Scientist: The target is a DUF1540 domain-containing protein from Eubacteriales: MQDGSLNCNATNCLHNFNFECKAGAINVGGRSAVETSGTTCTTFIDKAKSSFVNSIDALDTEVSNIKCEAYNCIHNENKGCHAENVQIDVQNACCNTFKCE

The starting antibody Fv, numbered sequentially along each chain, is: VH: QVQLVQSGAEVKKPGASVKVSCKASGYTFKSNVMHWVRQAPGQGLEWMGYIEFNFDVTSYHQNFKDRVTMTRDTSISTAYMELSRLRSDDTAVYYCARLDSSKSARELKMIWGQGTTVTVSS VL: DIVMSQSPSSLSASVGDRVTITCKSSQSLLLPYFGKHSLAWYQQKPGKSPKLLIYWASNRASGVPDRFSGSGSGTDFTLTISSLQPEDFATYYCQQLGPPWTFGQGTKLEIK

Here is the predicted structure of the unmutated complex.
Amino acid sequence: MQDGSLNCNATNCLHNFNFECKAGAINVGGRSAVETSGTTCTTFIDKAKSSFVNSIDALDTEVSNIKCEAYNCIHNENKGCHAENVQIDVQNACCNTFKCE
Amino acid sequence: QVQLVQSGAEVKKPGASVKVSCKASGYTFKSNVMHWVRQAPGQGLEWMGYIEFNFDVTSYHQNFKDRVTMTRDTSISTAYMELSRLRSDDTAVYYCARLDSSKSARELKMIWGQGTTVTVSS
Amino acid sequence: DIVMSQSPSSLSASVGDRVTITCKSSQSLLLPYFGKHSLAWYQQKPGKSPKLLIYWASNRASGVPDRFSGSGSGTDFTLTISSLQPEDFATYYCQQLGPPWTFGQGTKLEIK
């Protein structure tokens, strides 16, 4: 069993390689979210609008590296994500794993 | 130890369809993207498209978009590539392949299936 | 699509020779955030799947003999075999790693 995995369909993100996030850590917003569309990865950078050069080492991002402001999510404990798998979708870089009871 | 095991050889008539399977086994991949590449006899490698298992997102090369369908069954870790309206120039070996990276992306692996020969003849 | 152009299309050489195969891409393969070139080299023998030799333009894949080396940057890349062995006679392909994947047309390395 692997530790919590993060996959990202926002292939237009600067940090995305092969559907994986290589930012090393991400922030997920959505303090008032009650559904996935109310969440967003605020670490997203559109690579078409970026002037980044080879100044940042790529680092894998795992679920333990998520800081999440979506307090209504059942996976959120003290701004940490404890889901076994997290999926970030291309639509507004939202968290598809979000679940509100 | 990761393996991709493909379905057996097929012989088809022009106008028919073929569905090739590719089963992944071994340790869990970090990325769940399956690519499909074909190689006609005596020719080079031609990318057909991919399917991403988690999002069920496909991307097809322009040359195949009208005739190819890529699907997956996550319960058995299997991808499928179906090519319809076969022509004699679709005779080729069809491969599935996966790209995997280490945590820092400093290391890459490319895993290929053994290939499936599809022969289209009248 | 990024076009990959290999040279030569075929090459005859003897065991012990040093050979070079070049690959040019229609645009830079540098991934700025990653600081790496998205270029791989493969060896393929008849009836077999391609075998990864080199990734990130210059990194040798696990189990690949150190007589194989990759170099280059931007749009120009080279595979070098420093001392040919009998098992090295095969077809070689370059590939850029971003979808849509594109491959060079191949270089057939034959025994002289």

Colleague: All structures and changes in binding here are predicted rather than measured.

Scientist: What does heavy Glu52Asn + light Phe34Gly do?

Colleague: The calculation strongly disfavors it. Heavy Glu52 originally rests against target Phe19, and light Phe34 against target Phe17, Lys22 and Ala58. Losing that ring may be costly, but the variant has no reliable pose, and neither mutation is isolated.

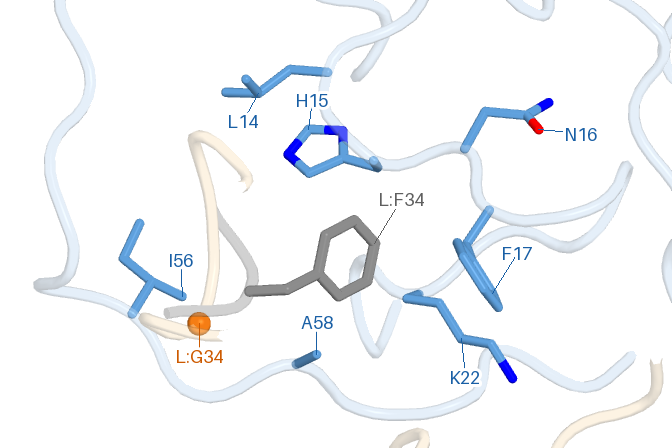
Light Phe34Gly is overlaid on the earlier pose, old side chain gray and new orange, with target residues including Phe17, Lys22 and Ala58 in blue. These views use one predicted model apiece and draw its polar contacts as dashes; the text follows the consensus of the predictions, so the two can differ.

Scientist: And light Trp56Tyr?

Colleague: Predicted affinity falls sharply. The tryptophan lies against target Phe17. A smaller ring might cover it poorly, though the new complex is too uncertain to tell.

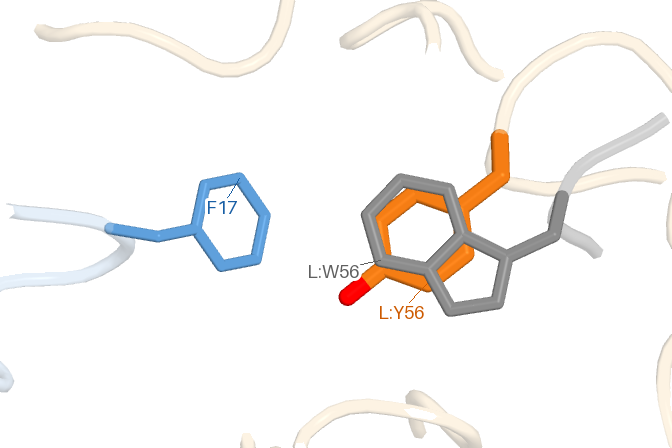
Light Trp56Tyr is shown beside target Phe17.

Scientist: What about light Tyr33Leu?

Colleague: It is expected to be a weaker binder. The tyrosine touches target Leu14, His15, Lys22, Phe52 and Ala58, and hydrogen-bonds to the Lys22 backbone. No dependable pose emerges, but leucine lacks both the ring and the hydroxyl that probably suit this site.

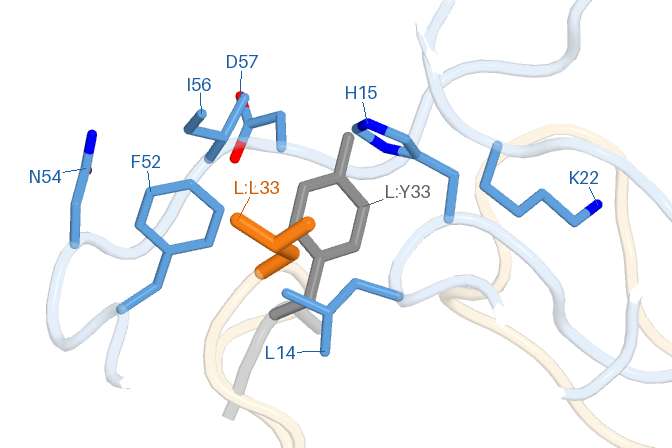
Light Tyr33Leu appears with target Leu14, His15, Lys22 and Phe52.

Scientist: How does heavy Lys103Asn fare?

Colleague: It is predicted to be harmless, with no gain, so the starting design remains the current lead. Asparagine gives up a backbone hydrogen bond to target Asp60 and a salt bridge to target Glu62. Heavy Lys30 picks up that glutamate, perhaps compensating.

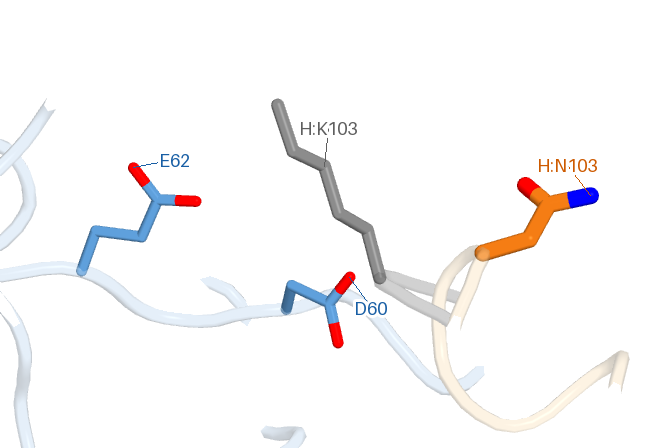
Heavy Lys103Asn is drawn with target Asp60 and Glu62.

Scientist: What happens with heavy Glu52Gln?

Colleague: Predicted affinity rises, and this becomes the current lead. The residue trades contact with target Phe19 for a hydrogen bond to target Asn9. Nearby, heavy Asn54 switches its hydrogen bond from target Asn7 to Ser5, and heavy Phe55 gains target Asn85 and Val86. A neutral amide can both donate and accept hydrogen bonds, which may suit this asparagine-rich patch.

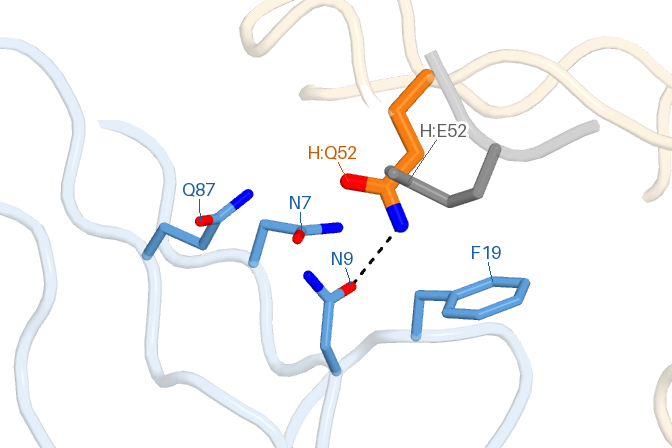
Heavy Glu52Gln is shown with target Asn7, Asn9, Phe19 and Gln87.

Scientist: And heavy Ser104Leu + light Tyr33Val?

Colleague: The pair is predicted to diminish binding greatly. Heavy Ser104 only grazes target Ala58, whereas light Tyr33 has many contacts, including target Leu14, His15 and Lys22. Losing the tyrosine is the likelier cause, but the mutations come together and yield no trustworthy pose.

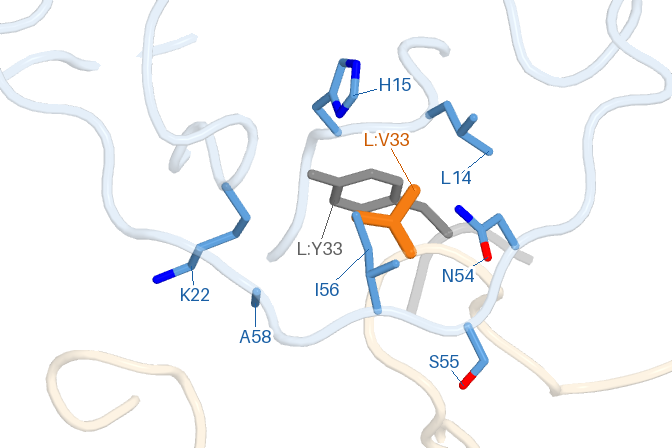
Light Tyr33Val appears with target Leu14, His15, Lys22 and Ala58.

Scientist: What about heavy Ala105Gly + light Leu31Glu?

Colleague: The calculation favors it, so both join the current lead. Light residue 31 leaves target Phe17 and forms a salt bridge with target Lys47, while light Pro32 gains a backbone hydrogen bond to target Val53. Heavy residue 105 hardly reaches target Lys22 either way. The charge pair is a plausible explanation, though glycine may contribute.

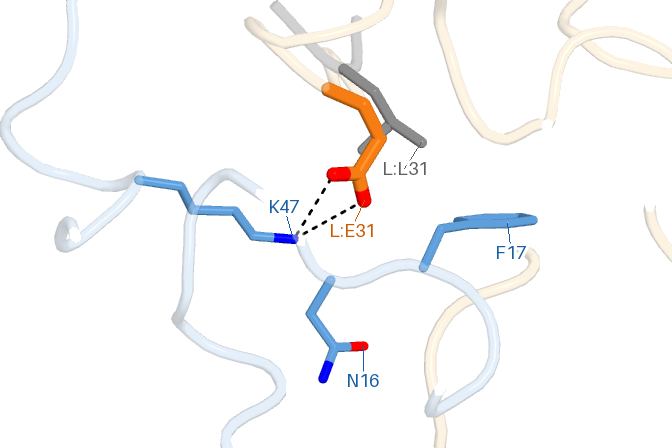
Light Leu31Glu is drawn with target Asn16, Phe17 and Lys47.

Scientist: How about heavy Gln52Glu + light Glu31Leu?

Colleague: That double reversion is expected to be a much weaker binder. Heavy residue 52 loses hydrogen bonds to target Asn7 and Asn9, and light residue 31 abandons target Lys47 for Phe17. Heavy Gly105 remains, so it appears insufficient without those polar contacts.

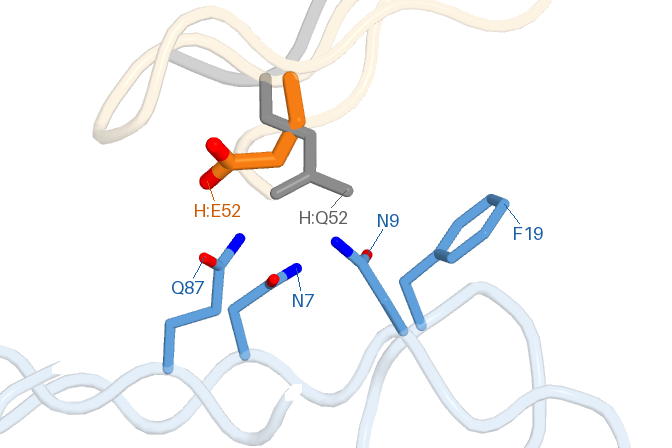
Heavy Gln52Glu is shown with target Asn7, Asn9, Phe19 and Gln87.

Scientist: What does heavy Ser102Thr + heavy Ser104Asp do?

Colleague: It is predicted to be harmful. Threonine keeps the backbone hydrogen bond to target Lys22, and aspartate, like serine, only skims target Ala58 and Leu59. The contacts do not explain the decline.

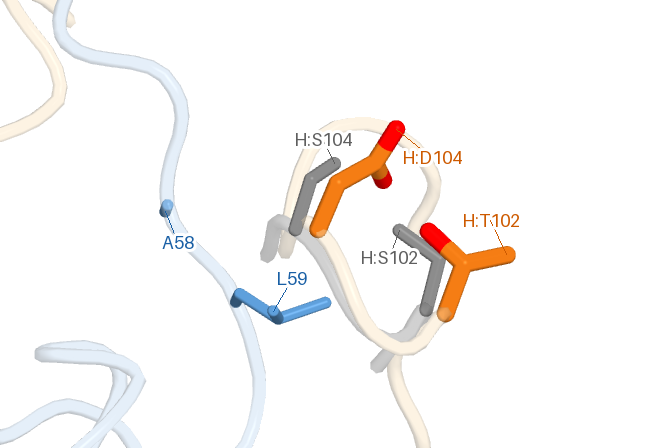
Heavy Ser102Thr + heavy Ser104Asp appears with target Ala58 and Leu59.

Scientist: And light Trp56Ile?

Colleague: It is heavily disfavored by the calculation. The variant cannot be placed reliably, but neither isoleucine nor tyrosine substitutes for tryptophan, suggesting that its broad ring matters against target Phe17.

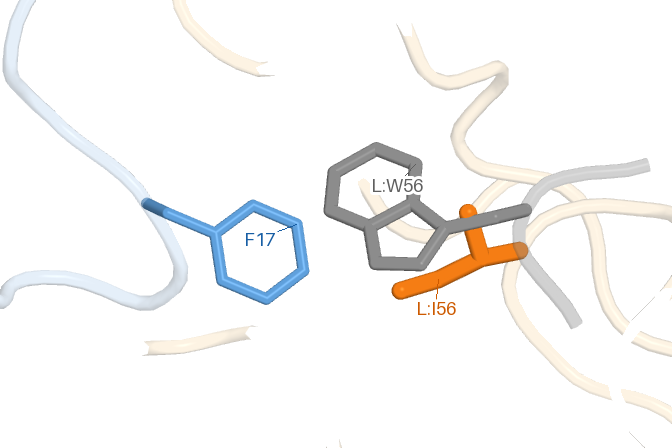
Light Trp56Ile is drawn beside target Phe17.

Scientist: What comes of light Gly35Leu?

Colleague: Predicted affinity falls steeply. Glycine only brushes target Phe52 and Asn54. Leucine makes fuller contact with Asn54, but backbone hydrogen bonds from light Pro32 and Tyr33 to target Val53 and Asn54 disappear. Glycine may permit the loop shape this pairing needs.

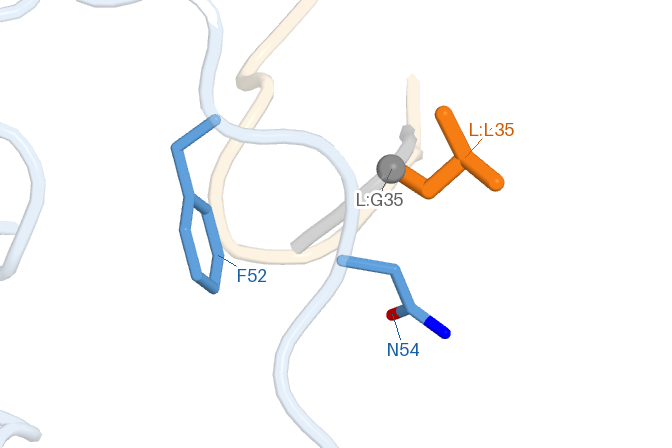
Light Gly35Leu is shown with target Phe52 and Asn54.

Scientist: How does heavy Ser101Tyr fare?

Colleague: It is predicted to be very harmful. Serine hydrogen-bonds to target Glu20 and Lys22. Tyrosine probably cannot fit its hydroxyl into the same space, although there is no reliable pose to confirm that.

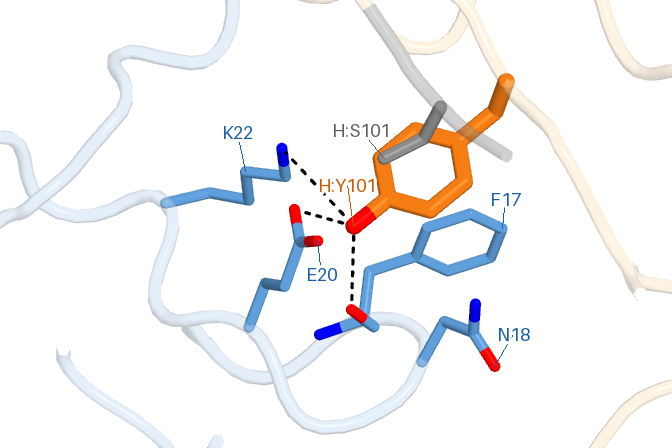
Heavy Ser101Tyr appears with target Phe17, Asn18, Glu20 and Lys22.

Scientist: And heavy Ser104Arg?

Colleague: Predicted binding is about unchanged, so the current lead keeps serine. Arginine settles against target Leu59, which serine scarcely reaches, but the added contact brings no evident benefit.

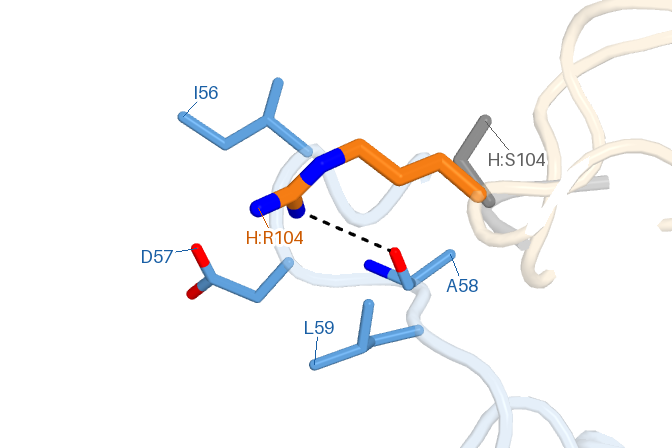
Heavy Ser104Arg is drawn with target Ile56, Asp57, Ala58 and Leu59.

Scientist: What about light Pro100Lys?

Colleague: It is predicted to boost binding and enters the current lead. Neither residue makes steady contact with the target, but neighboring light Pro99 now meets target Thr11. The effect may be indirect, with the loss of a rigid proline letting the loop resettle.

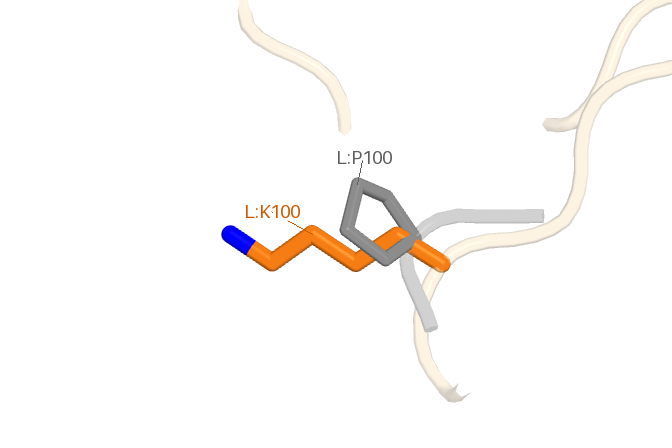
Light Pro100Lys is shown with no target residue close enough to draw.

Scientist: What happens with heavy Leu99Ile + heavy Lys103Tyr?

Colleague: The calculation strongly disfavors this design. Isoleucine preserves the contacts with target Phe17 and Asn18, while tyrosine keeps the backbone bond to target Asp60 and adds contact with Leu59. That leaves the drop unexplained, and either mutation could be responsible.

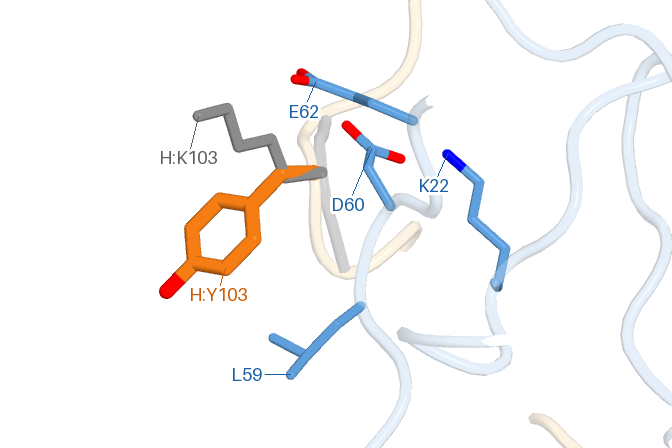
Heavy Lys103Tyr appears with target Lys22, Leu59, Asp60 and Glu62.

Scientist: And light Glu31Leu + light His37Asp?

Colleague: Together they are predicted to diminish binding. Leucine again exchanges the salt bridge to target Lys47 for contact with target Phe17, and light Pro32 loses target Leu14. This fits a useful role for the bridge, though light residue 37, without steady target contact in either form, could act indirectly.

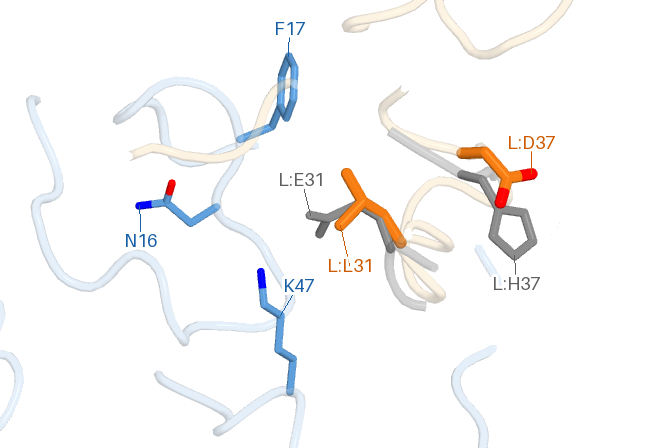
Light Glu31Leu + light His37Asp is drawn with target Asn16, Phe17 and Lys47.

Scientist: How about heavy Ser104Leu alone?

Colleague: Predicted affinity falls. Leucine, like serine, only grazes target Ala58 and Leu59. Elsewhere, heavy Arg106 and light Tyr33 lose hydrogen bonds to the target backbone at Ser55 and Asn54, and light Leu30 leaves target Phe52. Since arginine is tolerated here, a subtle loop shift seems likelier than simple crowding.

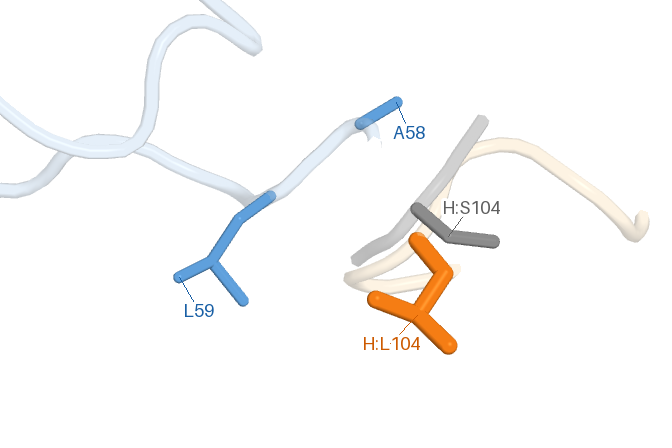
Heavy Ser104Leu is shown with target Ala58 and Leu59.

Scientist: Which design is best overall?

Colleague: The one carrying heavy Glu52Gln + heavy Ala105Gly + light Leu31Glu + light Pro100Lys. It is expected to be a much stronger binder than the starting design, with moderate confidence in its modelled interface. Its sequence is: VH: QVQLVQSGAEVKKPGASVKVSCKASGYTFKSNVMHWVRQAPGQGLEWMGYIQFNFDVTSYHQNFKDRVTMTRDTSISTAYMELSRLRSDDTAVYYCARLDSSKSGRELKMIWGQGTTVTVSS VL: DIVMSQSPSSLSASVGDRVTITCKSSQSLLEPYFGKHSLAWYQQKPGKSPKLLIYWASNRASGVPDRFSGSGSGTDFTLTISSLQPEDFATYYCQQLGPKWTFGQGTKLEIK

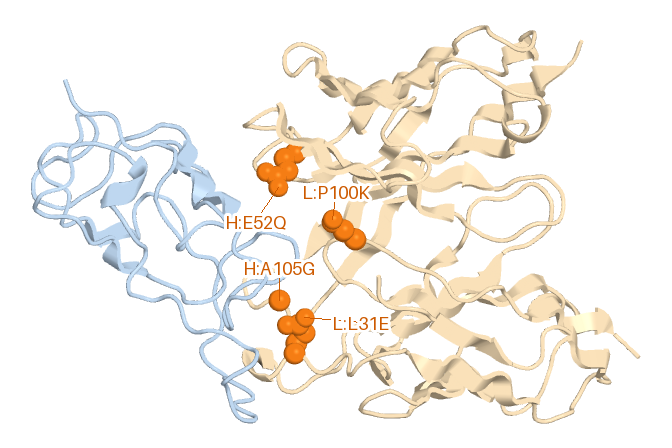
The whole final complex shows the target in pale blue, the binder in pale orange and the side chains that differ from the start as orange spheres.

Scientist: So what does this target want from a binder?

Colleague: The predictions favor aromatic and hydrophobic cover for the target loop from Leu14 to Lys22. Light Trp56 and Phe34 and heavy Leu99 surround target Phe17, while light Tyr33 spans target Leu14, His15 and Lys22. Heavy Val33 and Tyr50 cover target Phe19, and heavy Phe55 lies along the target's strands, though those three binder positions are untested.

Around that core, they favor well-matched polar groups: glutamine at heavy 52 for target Asn9, a small hydroxyl at heavy 101 for target Glu20 and Lys22, and probably an acid at light 31 for target Lys47. Glycine at light 35 and lysine at light 100 are preferred, perhaps for loop shape.

They argue against shrinking the light-chain aromatics, adding bulk at light 35 or heavy 101, and placing leucine at heavy 104.